# Designing a minibinder against ribonuclease M5

The target is the Toprim domain of ribonuclease M5 from Mycoplasma mycoides subsp. mycoides SC.

Target sequence: KQIIIVEGKTDTDKLKSIYGNDLKTIQTKGLSLNKKTLEMIEEFNNKMGVIIFTDPDGAGKKIRQTIIDYLDNKVLNAFIKKDDINKTSKKIGIA

Starting binder sequence: SREYLIASQRLLGGAEFLVAAAGGDVSRLSDAELSRVEDYWEDSLQSFMEYLAKDPDDDSPAVLEQHRKLIAFADYIVEIGKVKEARRAAQ

All structures here are computer models of the two proteins together, and every binding outcome is predicted from them rather than measured.

## 1. Ala74Val/Asp75Glu

On the binder's third helix, Ala74 rests against target Phe44, and Asp75 forms a salt bridge with target Lys47. What happens when both side chains grow?

Result: Predicted affinity is about the same, and the starting design remains the incumbent, the best so far. Val74 touches target Phe44, Lys47 and Met48, while Glu75 has no steady partner. The added packing may offset the lost salt bridge.

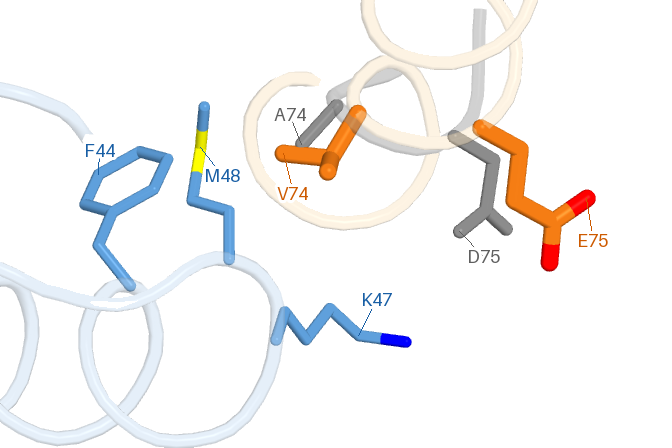
Ala74Val/Asp75Glu beside target Phe44, Lys47 and Met48, with old side chains in gray, new ones in orange and target residues in blue. Each close-up shows one of several predicted models, with close polar atoms joined by dashes; the text counts only contacts that most of the models share.

## 2. Pro56Asp

Pro56, in a binder loop, hydrogen-bonds through its backbone to target Lys36. Does an acidic side chain here make a difference?

Result: Predicted binding holds steady, so the incumbent stays. Asp56 keeps the backbone bond but forms no salt bridge with the lysine. A contact made by the backbone probably depends little on which of these side chains is attached.

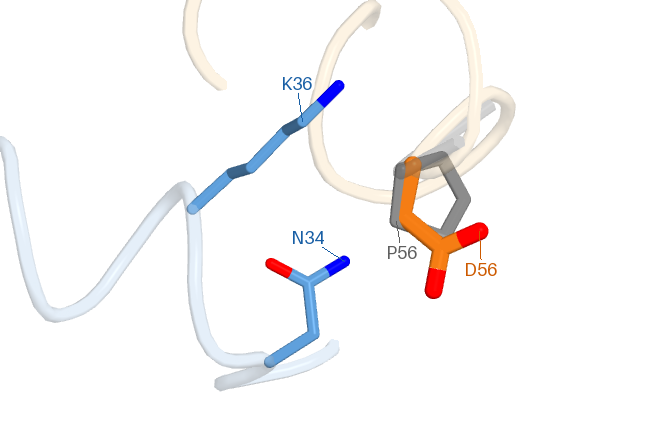
Pro56Asp near target Asn34 and Lys36.

## 3. Glu42Arg/Glu65Arg

Glu42, on the binder's second helix, forms a salt bridge with target Lys16, lies against target Lys24 and hydrogen-bonds to the backbone and side chain of target Thr25. Binder Glu65, on the third helix, has no lasting target contact. How do two charge reversals fare?

Result: Predicted affinity decreases sharply, and the variant is dropped. The binder cannot be placed reliably on the target, so there are no new contacts to read. Arg42 might be repelled by the two target lysines, though the replacements' effects cannot be separated.

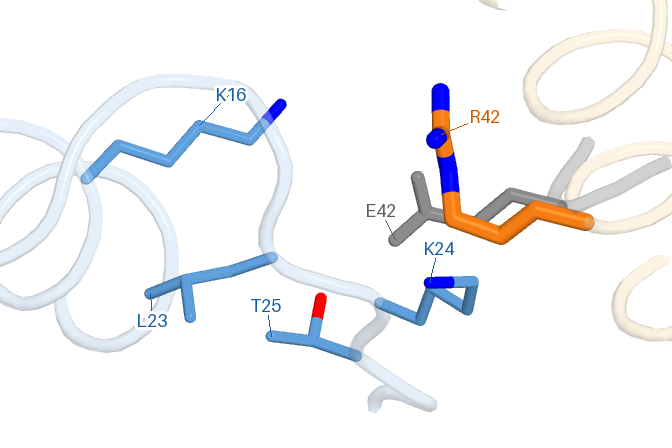
Glu42Arg with target Lys16, Leu23, Lys24 and Thr25.

## 4. Glu42Gln/His67Phe

Glutamine keeps the shape of binder Glu42 without the charge that pairs with target Lys16. Binder His67, on the third helix, touches target Met40 and Glu43 and hydrogen-bonds to the latter. What do a neutral amide and a nonpolar ring do together?

Result: The pair is predicted to diminish binding and is set aside. Gln42 retains only the bond to the backbone of target Thr25. Phe67 lies against target Glu39, Met40 and Glu43 without a hydrogen bond. Lost polar contacts at either site could be responsible.

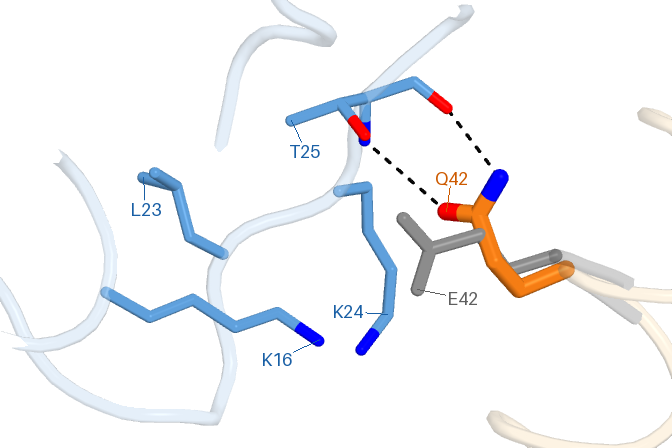
Glu42Gln beside target Lys16, Leu23, Lys24 and Thr25.

## 5. Met49Leu/Ala74Ile

Met49, on the binder's second helix, nestles against target Thr37, Met40 and Ile41, while binder Ala74 meets target Phe44. How do branched hydrophobic side chains compare?

Result: There is no appreciable change in predicted affinity, and the incumbent stands. Leu49 contacts target Ile26 and Leu31 instead, and Ile74 reaches target Phe44, Lys47 and Met48. Elsewhere, binder Glu42 loses its salt bridge. The variant appears to trade one set of contacts for another of similar worth.

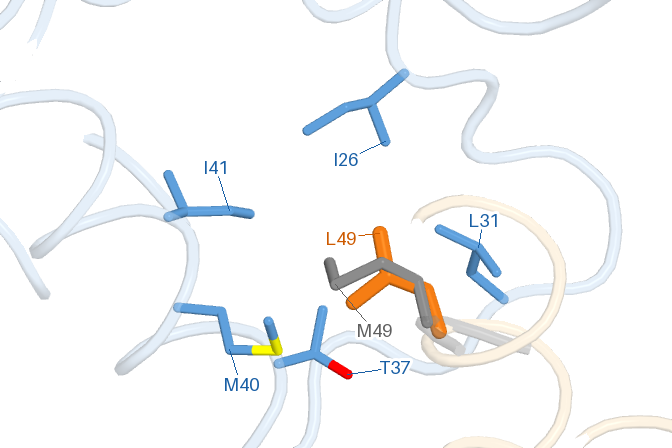
Met49Leu among target Ile26, Leu31, Thr37, Met40 and Ile41.

## 6. Tyr40Phe/His67Tyr

Tyr40, on the binder's second helix, has no steady target partner, whereas binder His67 touches target Met40 and bonds to target Glu43. What follows from removing a hydroxyl at the first site and placing a phenol ring at the second?

Result: This variant is predicted to boost binding and becomes the incumbent, carrying both replacements forward. Phe40 makes no lasting target contact, and Tyr67 keeps only the packing with target Met40. The contacts do not explain the gain, and neither replacement can be credited alone.

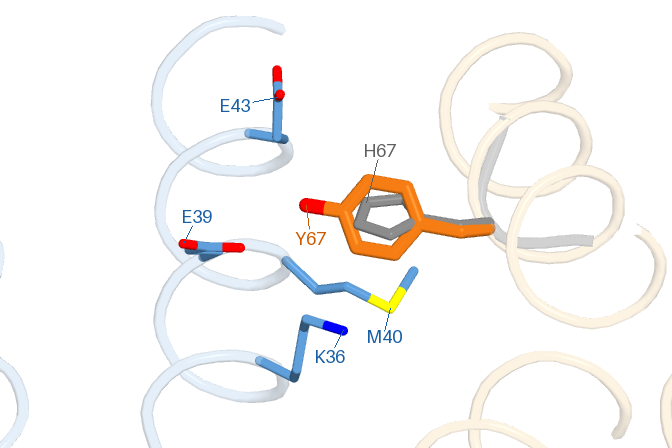
His67Tyr near target Lys36, Glu39, Met40 and Glu43.

## 7. Ser35Arg

Ser35, on the binder's second helix, only grazes target Asp22. What does a long, positive side chain do here?

Result: Predicted affinity stays level, and serine is retained. Arg35 leans on target Asn21 and forms no salt bridge with the aspartate. Placing opposite charges near each other does not ensure that they pair.

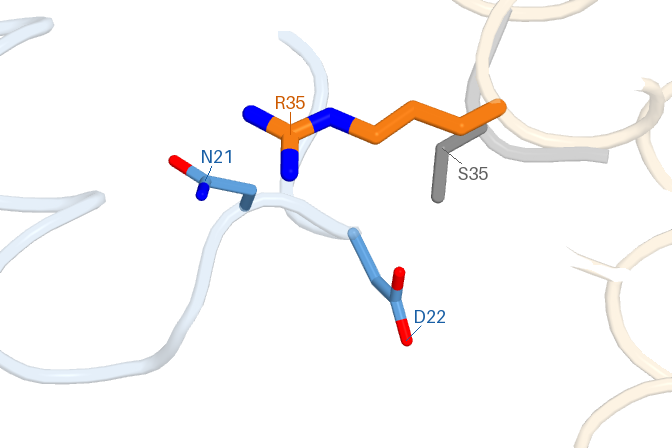
Ser35Arg beside target Asn21 and Asp22.

## 8. Gln46Glu

Gln46, on the binder's second helix, lies against target Gln27 and hydrogen-bonds to its backbone. Does it matter if this amide becomes an acid of similar shape?

Result: A large decrease in predicted affinity leaves the incumbent in place. Glu46 keeps both contacts, so they do not explain the drop. Nearby salt bridges rearrange, however, and binder Glu42 loses its links to target Lys16 and the side chain of target Thr25. A charge held against the target's strand may be costly to strip of water, and may also repel binder Glu42, one helical turn away.

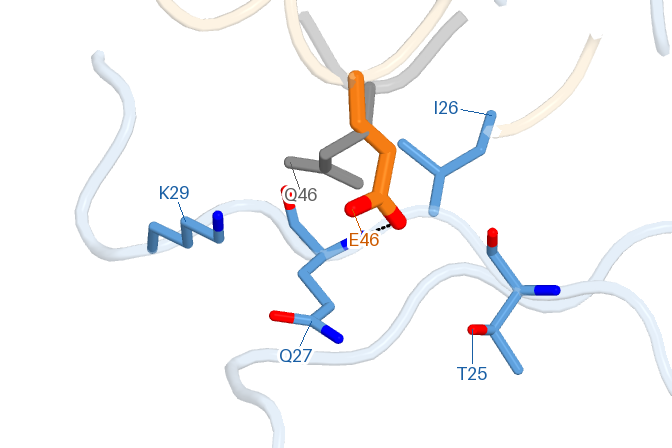
Gln46Glu with target Thr25, Ile26, Gln27 and Lys29.

## 9. Pro61Glu

Pro61, near the start of the binder's third helix, has no regular contact with the target. What is the effect of exchanging its rigid ring for a flexible acid?

Result: Binding is predicted to be much the same, so the replacement is not kept. Glu61 also finds no target partner, which probably explains the tolerance.

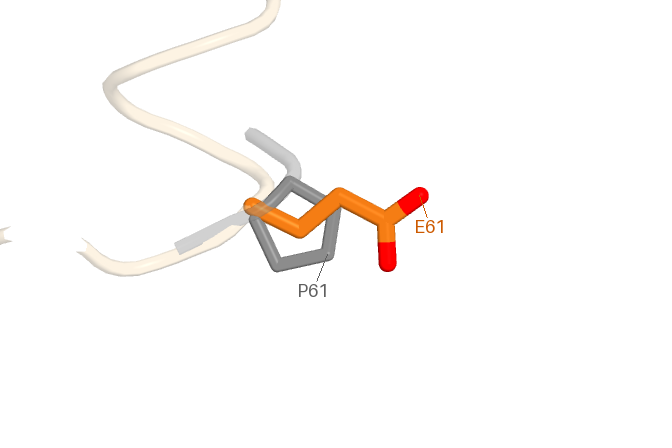
Pro61Glu, with no target residue close enough to be drawn.

## 10. Leu5Phe/Glu42Gln

Leu5, on the binder's first helix, makes no steady target contact, while binder Glu42 still engages target Lys16, Lys24 and Thr25. How does glutamine fare with this companion replacement, in the current incumbent?

Result: Predicted affinity is essentially unchanged, and neither replacement is adopted. Phe5 gains no partner. Gln42 loses the salt bridge but keeps the packing with target Lys24 and both bonds to target Thr25. The bridge therefore seems dispensable here. Variant 4 differs in both companion and background, so the cause of its decline remains open.

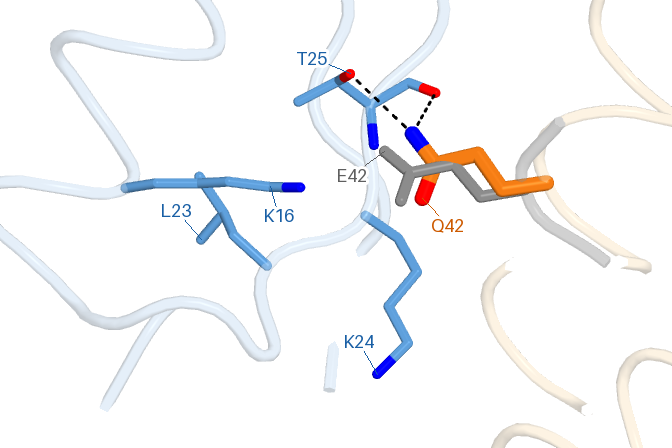
Glu42Gln near target Lys16, Leu23, Lys24 and Thr25.

## 11. Glu42Ile

Binder Glu42 uses its carboxylate to engage target Lys16 and Thr25, and it rests on target Lys24. What happens with a branched hydrocarbon in its place?

Result: Predicted affinity increases, and Ile42 joins the incumbent. The polar contacts are gone, and the new side chain packs against target Lys24 and Ile26. Lysine has a long hydrocarbon stem beneath its charged tip, so this patch of strand may suit a nonpolar partner better than its charge suggests.

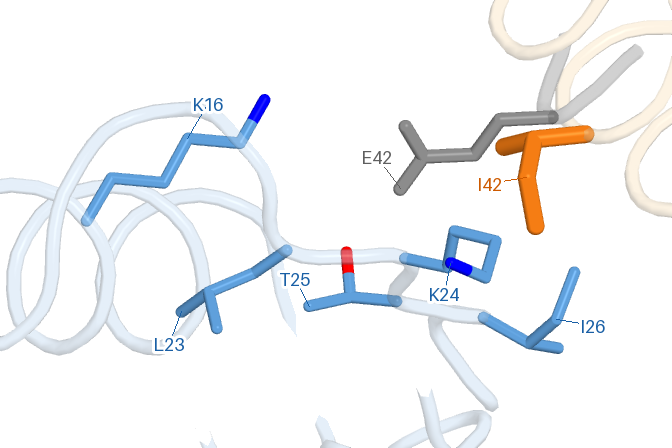
Glu42Ile among target Lys16, Leu23, Lys24, Thr25 and Ile26.

## 12. Asp58Glu

Asp58, in the binder loop, makes only glancing contact with target Lys36. Does lengthening the acid by one carbon matter?

Result: Predicted binding hardly moves, and the incumbent is kept. Glu58 has no stable partner, and binder Pro56 loses its contacts with target Asn34 and Lys36. New packing by the binder's second helix against target Ile26 and Met48 may compensate.

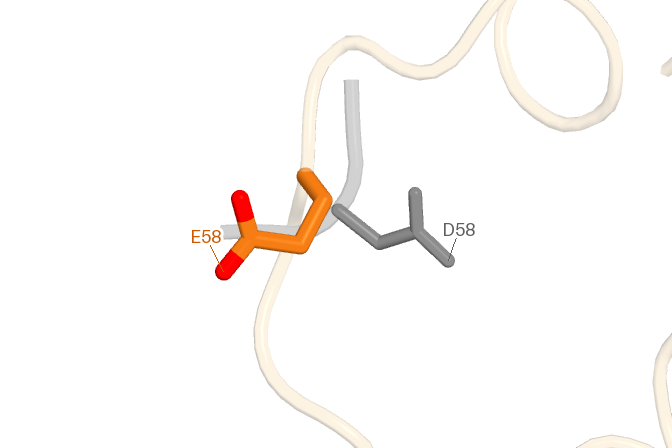
Asp58Glu, with no target residue near enough to show.

## 13. Gln46Met/Met49Gln

In the incumbent, Gln46 touches target Gln27 and bonds to its backbone, while binder Met49 touches target Thr37. What if the amide and the hydrophobic side chain trade places?

Result: The swap is predicted to diminish binding greatly and is discarded. Met46 lies against target Ile26 and Gln27 without the backbone bond. Gln49 touches target Ile26 and Thr37 and hydrogen-bonds to the threonine. Together with variant 8, this suggests that binder position 46 prefers an uncharged hydrogen-bonding group, although the added polarity at 49 may also contribute.

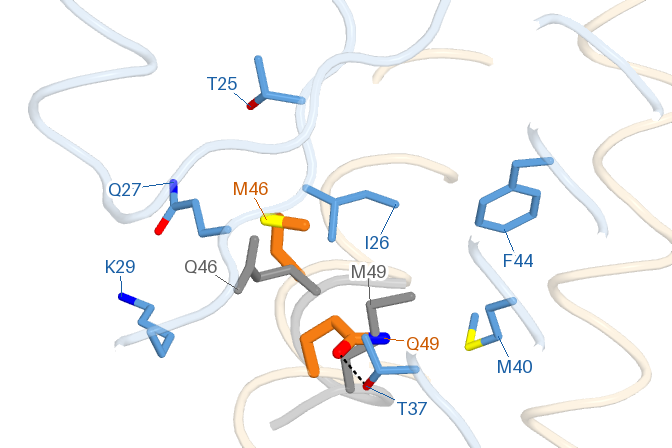
Gln46Met/Met49Gln with target residues including Ile26, Gln27, Thr37 and Met40.

## 14. Leu52Asp

Leu52, near the end of the binder's second helix, rests against target Lys36 and bonds through its backbone to target Asn34. How does a short acid compare with this hydrophobic side chain?

Result: The replacement is predicted to boost binding, making this variant the incumbent. Asp52 keeps both contacts, adds a salt bridge with target Lys36, and hydrogen-bonds to the backbone and side chain of target Thr37. These residues begin a target helix, where backbone NH groups lack their usual partners, so the carboxylate probably acts as a helix cap.

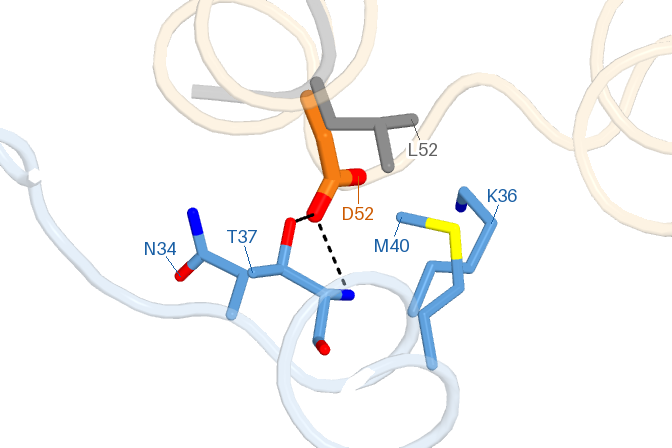
Leu52Asp beside target Asn34, Lys36, Thr37 and Met40.

## The final design

The best design overall is variant 14, which carries Tyr40Phe/Glu42Ile/Leu52Asp/His67Tyr. Its predicted binding is far better than that of the starting design, and its interface is modelled with confidence.

Final binder sequence: SREYLIASQRLLGGAEFLVAAAGGDVSRLSDAELSRVEDFWIDSLQSFMEYDAKDPDDDSPAVLEQYRKLIAFADYIVEIGKVKEARRAAQ

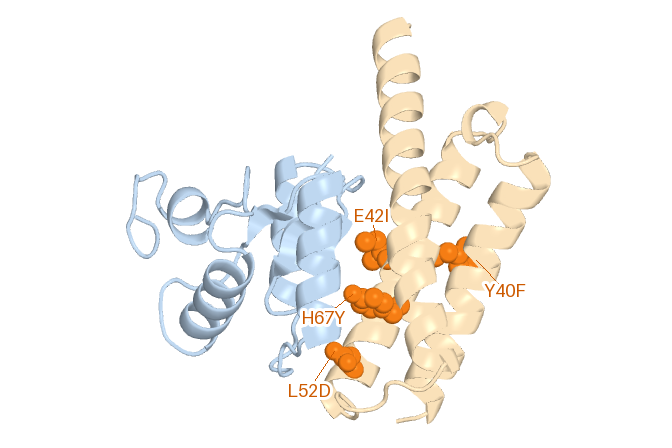
The whole final complex, with the target in pale blue, the binder in pale orange and side chains that differ from the start as orange spheres.

## What this target wants from a binder

The predictions favor a hydrophobic center supplied by the binder's second and third helices. Binder Trp41, Leu45, Phe48 and Met49 together cover target Ile3, Ile26, Met40 and Phe44. Binder Tyr67, Leu70 and Ile71 also gather around target Met40, though the tyrosine's benefit is seen only alongside binder Phe40. At binder position 42, facing target Lys24, nonpolar isoleucine is preferred to glutamate.

Around this center, the models favor precisely placed polar groups: neutral Gln46 on the binder for the backbone of target Gln27, and acidic Asp52 on the binder for target Lys36 and Thr37. Binder Glu50, Asp59, Asp75 and Lys84 form salt bridges with target Lys29, Lys36, Lys47 and Asp22, respectively, although no variant isolates their value.

The predictions argue against glutamate at binder position 46, and against the combinations Gln46Met/Met49Gln, Glu42Arg/Glu65Arg and Glu42Gln/His67Phe. The variants with extra bulk at binder position 74, or charged replacements at 35, 56, 58 and 61, bring no predicted gain.